# Reading the interface between a minibinder and a bacterial PUA domain protein

The target was a bacterial PUA domain-containing protein, and the sequence used may represent just one domain of it. Its site drew on helices, strands and loops, mixing aromatic and aliphatic side chains with many charged ones.

Target sequence: MMSIRLKSKRDKSVLRRHPWVFSGAISSCEGELAPGETVDVYSADGEWLAAGAFSPDSQIRARIWTWERGAVIDAGFMASVVDQAVSAREGASRLQATTAVRLVNGESDGLPGVIVDRYADTLVCQFLSAGAERWKRELVVALRERVQCSCVFERSDTDARRKEGLPPSAMPST

The starting design, a minibinder of 78 residues: GLSEVEAFELADAKAASAENMTPKQVKKMYKKMKKAAKKQGNKDLAMYFFDRIFTAALDMPGFEDLVLEIEDDDDDDD

In silico complex, binder last:
Amino acid sequence: MMSIRLKSKRDKSVLRRHPWVFSGAISSCEGELAPGETVDVYSADGEWLAAGAFSPDSQIRARIWTWERGAVIDAGFMASVVDQAVSAREGASRLQATTAVRLVNGESDGLPGVIVDRYADTLVCQFLSAGAERWKRELVVALRERVQCSCVFERSDTDARRKEGLPPSAMPST
Amino acid sequence: GLSEVEAFELADAKAASAENMTPKQVKKMYKKMKKAAKKQGNKDLAMYFFDRIFTAALDMPGFEDLVLEIEDDDDDDD
């Protein structure tokens, strides 16, 4: 089990569902905390608040996946959140009016560090957080299963990845 | 106007300039961009600005204090 505990009175942002946990808000960490792996976030009083992705080299030390207790962060979770993000755009009719649309918009879609743009039959993705990098393969699978497309490319912002402590972005996988 | 994706790409370019700004300049740019997004009725764009601007400014001295200050201001919108 990997977890972080917040300092007293430093849980306001998490309680208001802001998706970032800053290094200065953390009083202690337990377990083997590896980049991109899931951590539980606890209040100073020991109350479970959220589950997020750990980023050891960033002042944004954790980026929250969910505030729902009992959720499991796995391939099924990624597929579900991808489905929700795509469905929101289909319901908004924006997909019907344009040749280009942003299908996934990071934290606002519950996928911190993940950006997906569709240009005709091509998806162009960015994976900008340790969590996004950790789940990249599962996210690409979910996208290919949910969105009709011929190609998926990664074109991640190099400076954002460097600031997150990530290696240079990998070549797109087919 | 700009397509949705072109608007995000323009915002990316503008947000990248935050790397070379003072904390006061970053705060001012964020508030201006958030106000513009709210006027257009696009709250997803405002959250995107927050993420992209502060990712660009992550190495700035006083970064955490700046973000906490902005979060306090955002809470006052309720």
């Amino acid at each position: 089990m990997m977890s972080i505990r917040l300092k007293s009175k430093r849980d306001k942002s998490v309680l208001r569902r802001h998706p970032w946990v800053f290094s200065g808000a953390i009083s202690s960490c337990e377990g083997e905390l590896a980049p991109g792996e899931t951590v539980d976030v606890y209040s100073a009083d020991g109350e479970w608040l959220a589950a997020g992705a750990f980023s050891p080299d960033s002042q944004i030390r954790a980026r929250i996946w969910t505030w729902e207790r009992g959720a499991v962060i796995d391939a099924g979770f990624m597929a579900s959140v991808v489905d929700q993000a795509v469905s929101a755009r289909e319901g908004a009719s924006r997909l019907q009016a344009t040749t280009a649309v942003r299908l996934v918009n990071g934290e606002s879609d519950g996928l911190p560090g993940v950006i997906v743009d569709r240009y005709a039959d091509t998806l162009v993705c960015q994976f900008l957080s340790a969590g996004a990098e950790r789940w990249k393969r599962e996210l690409v699978v979910a996208l290919r299963e949910r969105v009709q497309c011929s190609c998926v490319f990664e074109r991640s912002d190099t400076d954002a990845r460097r600031k997150e402590g990530l290696p240079p972005s990998a070549m797109p996988s087919t | 106007g700009l397509s949705e994706v072109e608007a995000f790409e323009l915002a990316d370019a503008k947000a990248a300039s935050a790397e070379n700004m003072t904390p006061k300049q970053v705060k001012k740019m964020y508030k201006k961009m958030k106000k513009a997004a709210k006027k257009q009725g696009n709250k997803d764009l405002a959250m995107y600005f927050f993420d992209r601007i502060f990712t660009a400014a992550l190495d700035m001295p006083g970064f955490e204090d700046l973000v906490l200050e902005i979060e306090d201001d955002d809470d006052d919108d309720d």

All complex structures here were predicted, and every effect on binding was judged by computation, with nothing measured. A script chose the swaps, and each mutant was built on the best design so far and compared with it.

## Helices 3 and 4 and their target partners

When E71I was applied to the binder, predicted binding went up. The starting design had no reliable placement on the target, so there were no contacts to assign to its Glu71. In the mutant, Ile71 on binder helix 4 rested against the target's His18. A branched hydrocarbon can cover a histidine ring without the cost of stripping water from a carboxylate, which may explain the gain. E71I was carried forward.

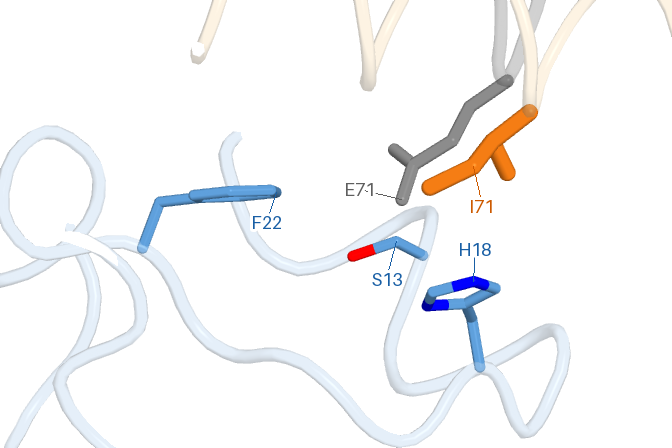
E71I near the target's Ser13, His18 and Phe22, with the old side chain in gray, the new one in orange and target residues in blue. Here and below, any dashes link polar atoms that lie close in one sampled model; the discussion ignores those that don't recur across predictions.

Predicted binding by the D44S+A56W mutant trailed that of the best design so far. Both positions lay on binder helix 3. Asp44 had only grazed the target's Asn105 and Ser108, while the backbone of Ala56 had hydrogen-bonded to the target's Lys163. The mutant could not be placed with confidence and was dropped. Either the lost charge or the bulky tryptophan could have been responsible.

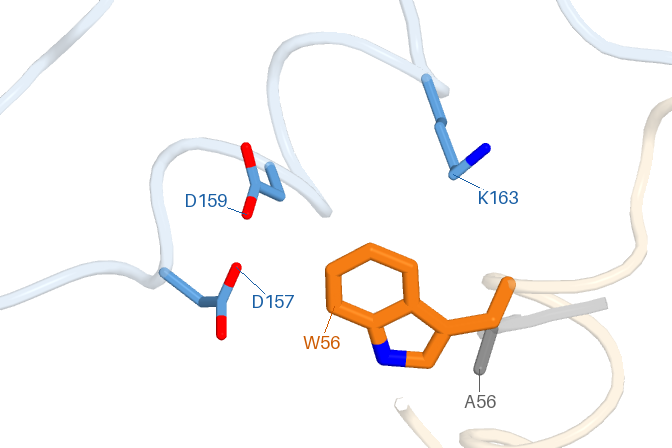
A56W near the target's Asp157, Asp159 and Lys163.

The binder with R52F+D75E was predicted to hold the target far less avidly than the best design so far. Arg52 on helix 3 had lightly brushed the target's Ile115, Leu128 and Ala160, and Asp75 on helix 4 had formed a salt bridge with the target's Arg16. Those nonpolar neighbors might seem to invite phenylalanine, and glutamate preserves the charge of aspartate. Yet no dependable complex emerged, and the pair was discarded with the blame unassigned.

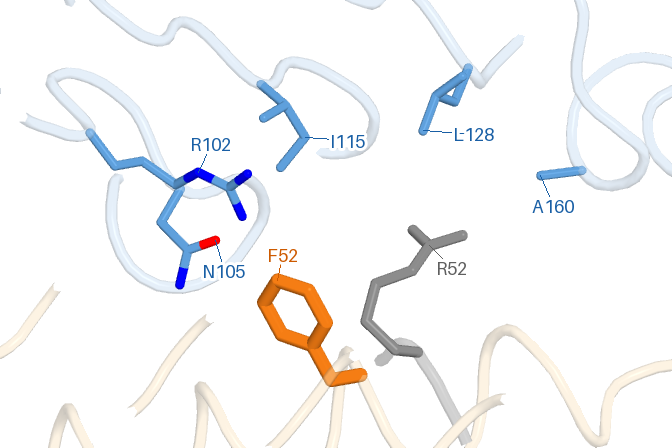
R52F among the target's Arg102, Asn105, Ile115, Leu128 and Ala160.

## Helix 1 and the target's Trp20 patch

Mutant E4M+F8I+F50M, modelled against the target, showed a large loss in affinity. On binder helix 1, Glu4 had paired with the target's Arg94, and Phe8 had lain against the target's Arg102 and Asn105. Phe50 on helix 3 had covered the target's His18 and Trp20. Removing a charge and both rings at once left the binder's position uncertain, and the swaps were not kept.

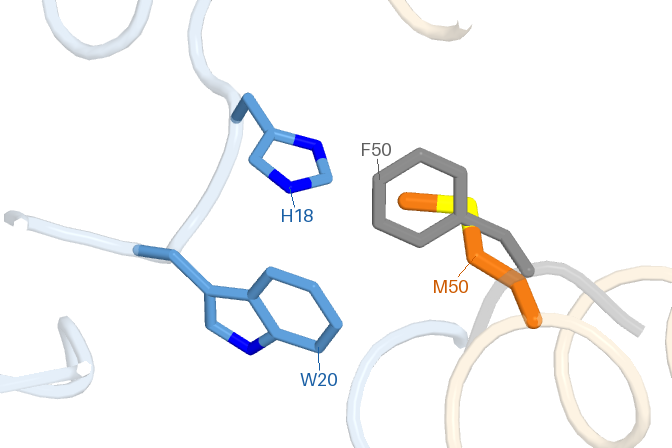
F50M beside the target's His18 and Trp20.

F50L was expected to leave binding about as it was. Leu50 made no lasting contact in place of the ring's packing on the target's His18 and Trp20. Elsewhere, binder Asp44 gained a salt bridge to the target's Arg89, while binder Tyr48 lost its hydrogen bond to the target's Arg102 and binder Leu58 left the target's Ile60. The swap was not adopted, but it suggested that the Phe50 ring was dispensable in this background.

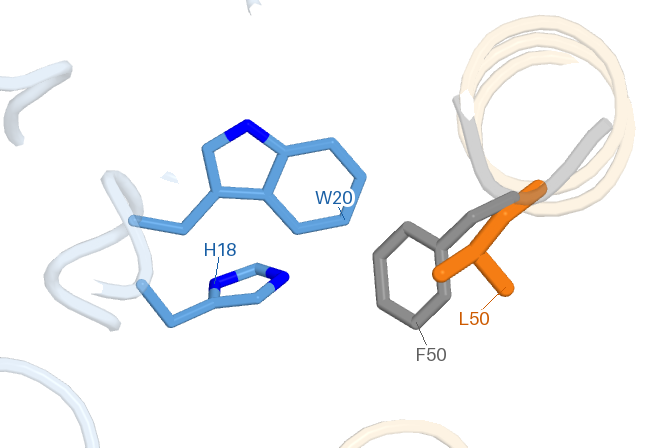
F50L beside the target's His18 and Trp20.

In the model, E4D+L58N rendered the binder neither noticeably more nor less sticky toward the target. The shorter Asp4 lost the salt bridge to the target's Arg94. In the binder's loop, Asn58 kept the backbone hydrogen bond to the target's Gln59 but gave up leucine's packing on Gln59, Ile60 and Lys163. The Tyr48 hydrogen bond vanished again, and a new salt bridge from binder Arg52 to the target's Asp157 may have offset these losses. The best design so far was unchanged.

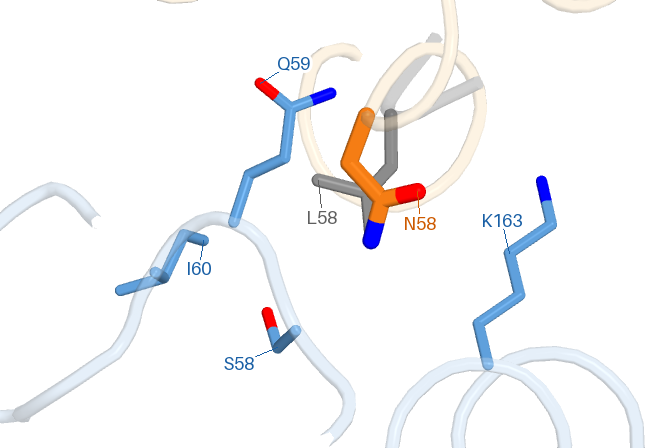
L58N near the target's Ser58, Gln59, Ile60 and Lys163.

When F8D+D44H was applied, predicted binding fell steeply. Binder Phe8 had been packed against the target's Arg102 and Asn105, and Asp44 had sat at the fringe of the target's Asn105 and Ser108. An aspartate near arginine sounds attractive, but it cannot supply the broad surface of a ring, and histidine removed the negative charge at 44. With no trustworthy placement to separate these explanations, the pair was set aside.

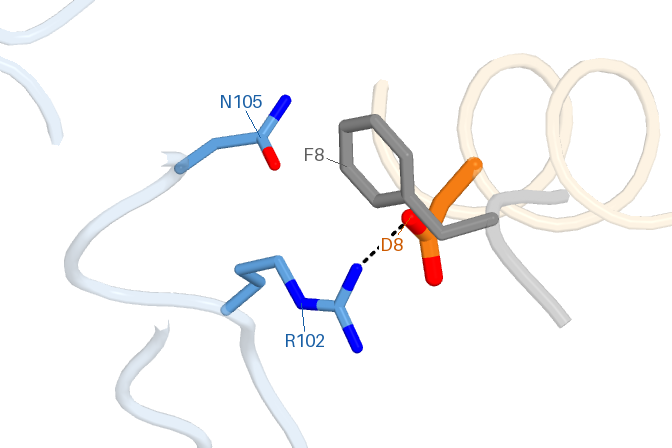
F8D beside the target's Arg102 and Asn105.

## Helix 3 and the adjoining loop

Predicted binding by the T55I mutant far surpassed that of the best design so far. Thr55 on helix 3 had scarcely reached the target's Ala160 and Lys163, whereas Ile55 packed against Ala160. Isoleucine keeps threonine's branched shape but replaces the hydroxyl with a larger hydrocarbon group, a plausible match for alanine's methyl.

The effects spread along the helix. Binder Asp44 now packed on the target's Asn105 and formed a salt bridge with Arg89, and binder Arg52 paired with the target's Asp157. Binder Phe8 and Tyr48 lost their packing on Asn105, and Tyr48 also lost its hydrogen bond. Both salt bridges had appeared separately in neutral mutants, so neither alone seemed to explain the gain. T55I was kept.

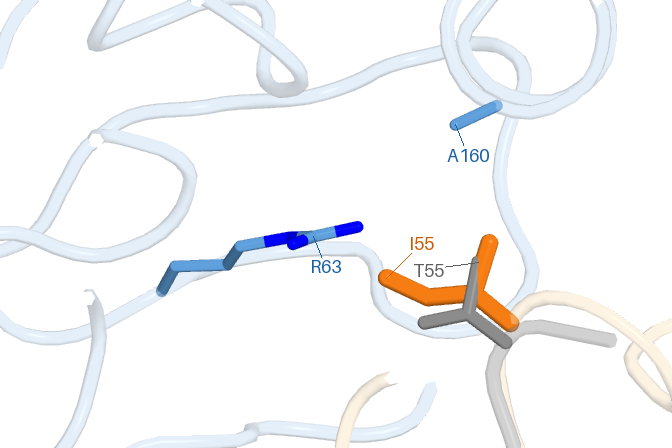
T55I near the target's Arg63 and Ala160.

The binder with A56S+L58I was predicted to bind more avidly than the best design so far. Ser56 preserved alanine's backbone hydrogen bond to the target's Lys163. Ile58 kept leucine's backbone bond to the target's Gln59 and its packing on Ile60, and also reached Lys163, whose long hydrocarbon stem can accept nonpolar contact. Farther off, binder Asp72 gained a salt bridge to the target's Lys12. The swaps were carried forward together, their separate contributions unknown.

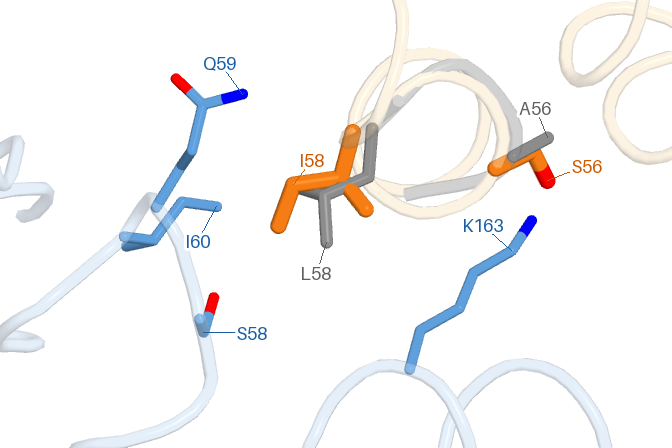
L58I and A56S near the target's Ser58, Gln59, Ile60 and Lys163.

## Charged positions across the interface

Mutant D51K+E64M+I71Q, modelled against the target, showed a large loss in affinity. Binder Asp51 had touched the target's Trp20 while lying close to the like-charged Glu107, so lysine might have looked helpful. However, binder Glu64 had supplied a salt bridge to the target's Arg10 and packing on Phe22, and Ile71 had covered the target's His18. The mutant had no convincing placement and was rejected, leaving the effect of lysine itself unresolved.

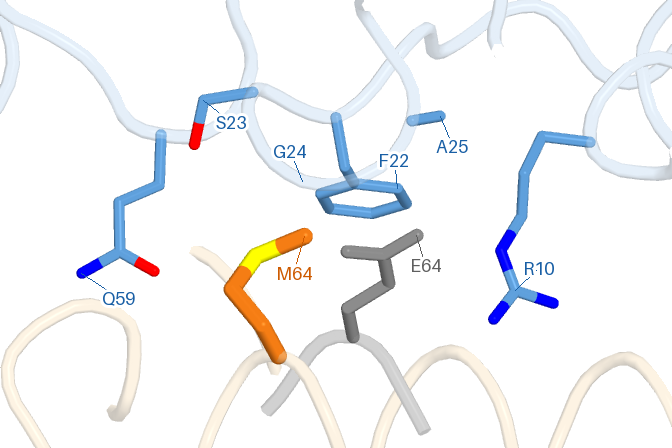
E64M near the target's Arg10, Phe22, Ser23, Gly24, Ala25 and Gln59.

F8L+D44N was expected to weaken binding greatly. Leu8 still packed on the target's Arg102, as phenylalanine had. Asn44, however, lost the salt bridge to the target's Arg89 along with the backbone bond and packing at Asn105, and merely skimmed Ser108. Asparagine is nearly aspartate's shape without its charge, so the contacts pointed toward that charge, although F8L could have contributed. New contact between binder Ile55 and the target's Trp20 did not compensate, and the mutant was dropped.

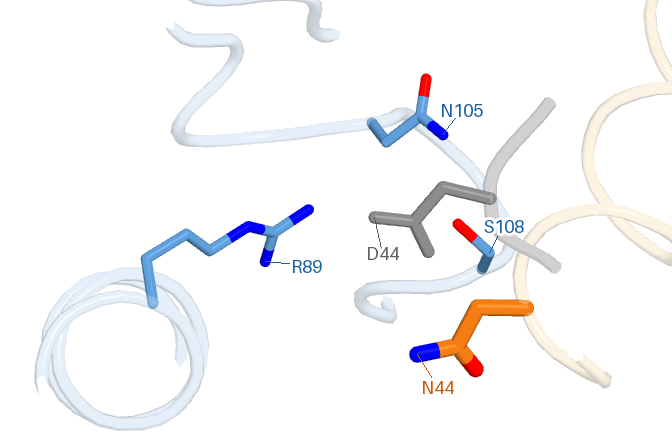
D44N near the target's Arg89, Asn105 and Ser108.

In the model, E19S+D44Q+S56W rendered the binder much less sticky toward the target. Ser19 on helix 1 escaped glutamate's closeness to the target's Asp159 but forfeited its salt bridge to Lys163. Gln44 kept the backbone bond to the target's Asn105 but offered Arg89 only a neutral hydrogen bond. Trp56 lay on the target's Asp159 and lost the backbone bond to Lys163.

Binder Tyr48 and Asp59 picked up contacts, while Glu4, Phe63 and Leu68 lost some. These shifts at both ends suggested that the whole binder had reseated, and none of the swaps was retained.

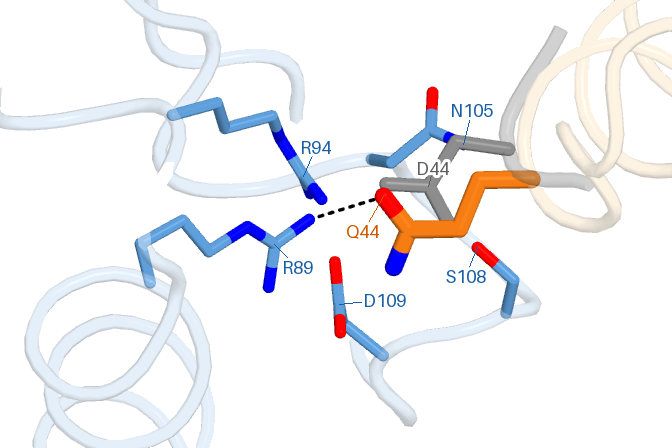
D44Q near the target's Arg89, Arg94, Asn105, Ser108 and Asp109.

When D51T+D72E was applied, predicted binding rose. Thr51 still packed on the target's Trp20 and Glu107, but no longer set a negative charge beside that glutamate. Glu72 on helix 4 only grazed the target's Lys12 and Arg16, with which aspartate had formed salt bridges. Binder Met47 gained packing on Glu107 and Ile55 on Trp20, while Glu4 lost a hydrogen bond to the backbone of the target's Arg102. Relief of repulsion was the likeliest explanation, though T51 was never introduced alone. Both swaps were kept.

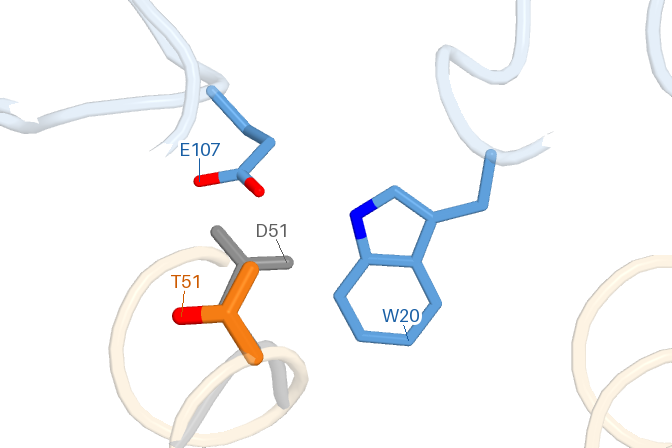
D51T beside the target's Trp20 and Glu107.

## Helix 4 and the target's aromatic residues

Predicted binding by the K43D+L68E+D76A mutant surpassed that of the best design so far. Binder positions 43 and 76 had no persistent target contact before or after, and Glu68 packed on the target's Phe22 as leucine had. Binder Glu64 traded its Arg10 salt bridge and Gly24 packing for a hydrogen bond to the target's Ser23. These contacts did not explain the gain. All three swaps were carried forward.

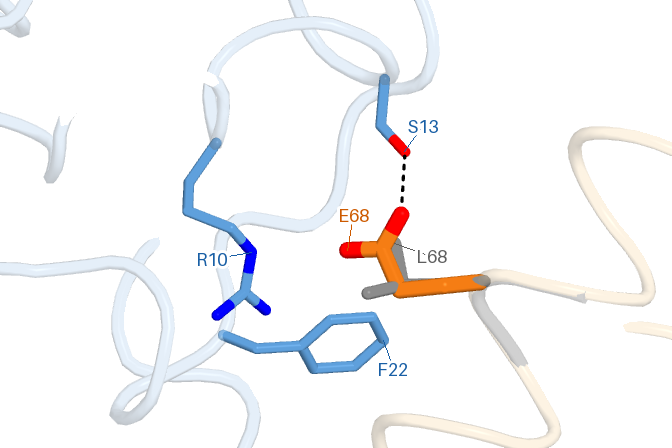
L68E near the target's Arg10, Ser13 and Phe22.

The binder with D77E was predicted to bind about as avidly as the best design so far. Neither acid, near the binder's C-terminus, held any steady contact with the target, so an extra methylene presumably had little to act on. Asp77 stayed.

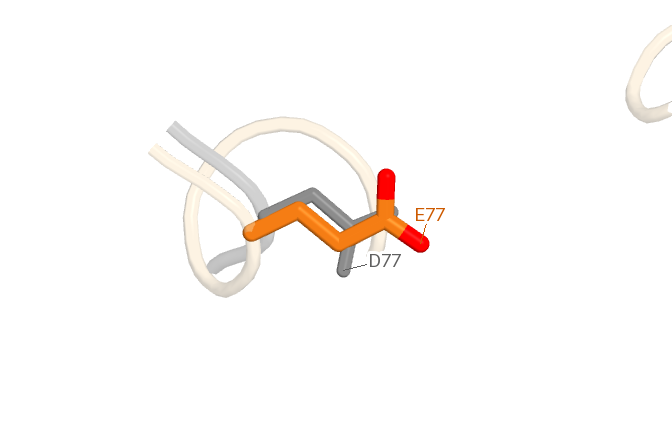
D77E, with no target residue close enough to be drawn.

Mutant A13K+F63W, modelled against the target, showed essentially no change in affinity. Binder position 13 remained out of steady contact. Trp63 on helix 4 extended phenylalanine's packing on the target's Phe22 and Gln59 to include Trp20 and Ile60. Binder Ile71 reached Phe22 too, and Glu64 reverted to its earlier partners. More contact thus brought no clear predicted benefit, and the pair was not adopted.

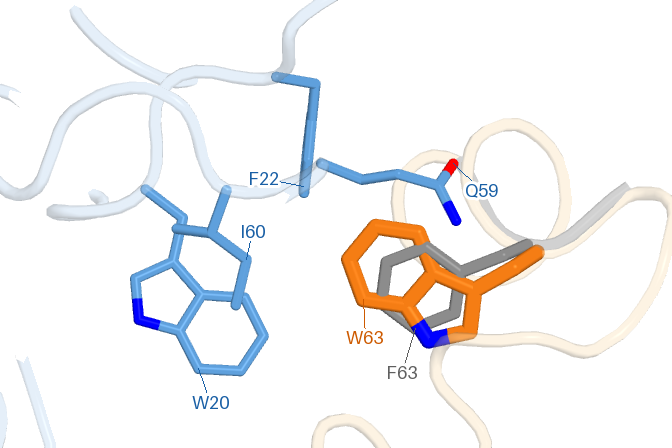
F63W among the target's Trp20, Phe22, Gln59 and Ile60.

T51I was expected to weaken binding. Ile51 touched the target's Trp20 and Glu107 just as threonine had, but binder Met47 lost its packing on Glu107, despite added contacts from binder Glu4 to the target's Val101 and Arg102. The same exchange had helped at position 55, opposite an alanine. Here, beside a carboxylate, the larger and wholly nonpolar group perhaps crowded or desolvated its neighbor. Thr51 was retained.

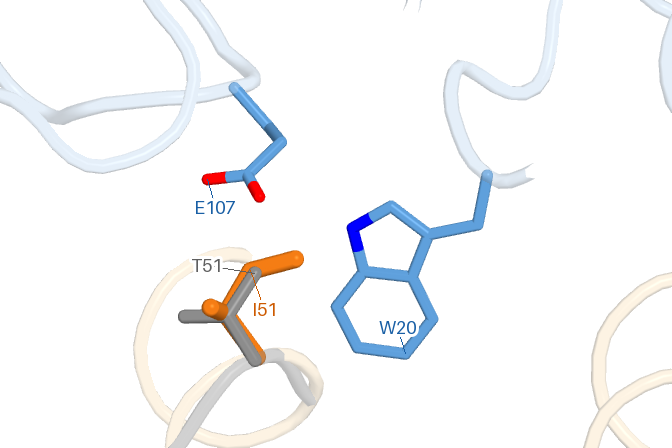
T51I beside the target's Trp20 and Glu107.

## The assembled interface

The best design overall carried K43D+D51T+T55I+A56S+L58I+L68E+E71I+D72E+D76A. It had a confidently modelled interface and was predicted to bind far better than the start.

Its sequence: GLSEVEAFELADAKAASAENMTPKQVKKMYKKMKKAAKKQGNDDLAMYFFTRIFISAIDMPGFEDLVEEIIEDDDADD

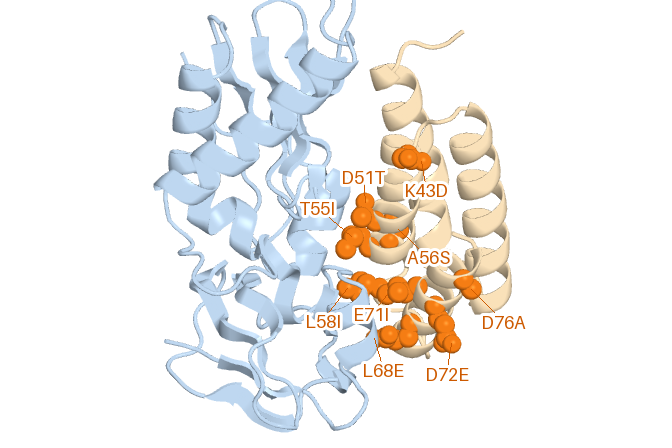
The whole final complex, with the target in pale blue, the binder in pale orange and side chains that differ from the start as orange spheres.

The predictions favored branched hydrophobic side chains at binder position 55, against the target's Ala160 and Trp20, and at 71, against His18. These had the firmest support, because each improved predicted binding as a single swap. Position 51 appeared to want a small, neutral, polar side chain such as threonine beside the target's Glu107. Ser56 and Ile58 were favored as a pair around the target's Lys163, Gln59 and Ile60.

Around this core, the models favored keeping Asp44 opposite the target's Arg89 and Phe8 against Arg102. Every mutant that replaced either fared worse, though always with other swaps present. Similarly indirect evidence supported the binder's Glu19, Arg52 and Asp75, paired with the target's Lys163, Asp157 and Arg16. Binder Phe63, Glu64, Val67 and Glu68 covered the target's Phe22.

On these predictions, the changes to avoid were neutralizing position 44, putting tryptophan at 56, and placing isoleucine, or probably an acid, at 51. Enlarging the ring at 63 or lengthening the acid at 77 offered no evident return.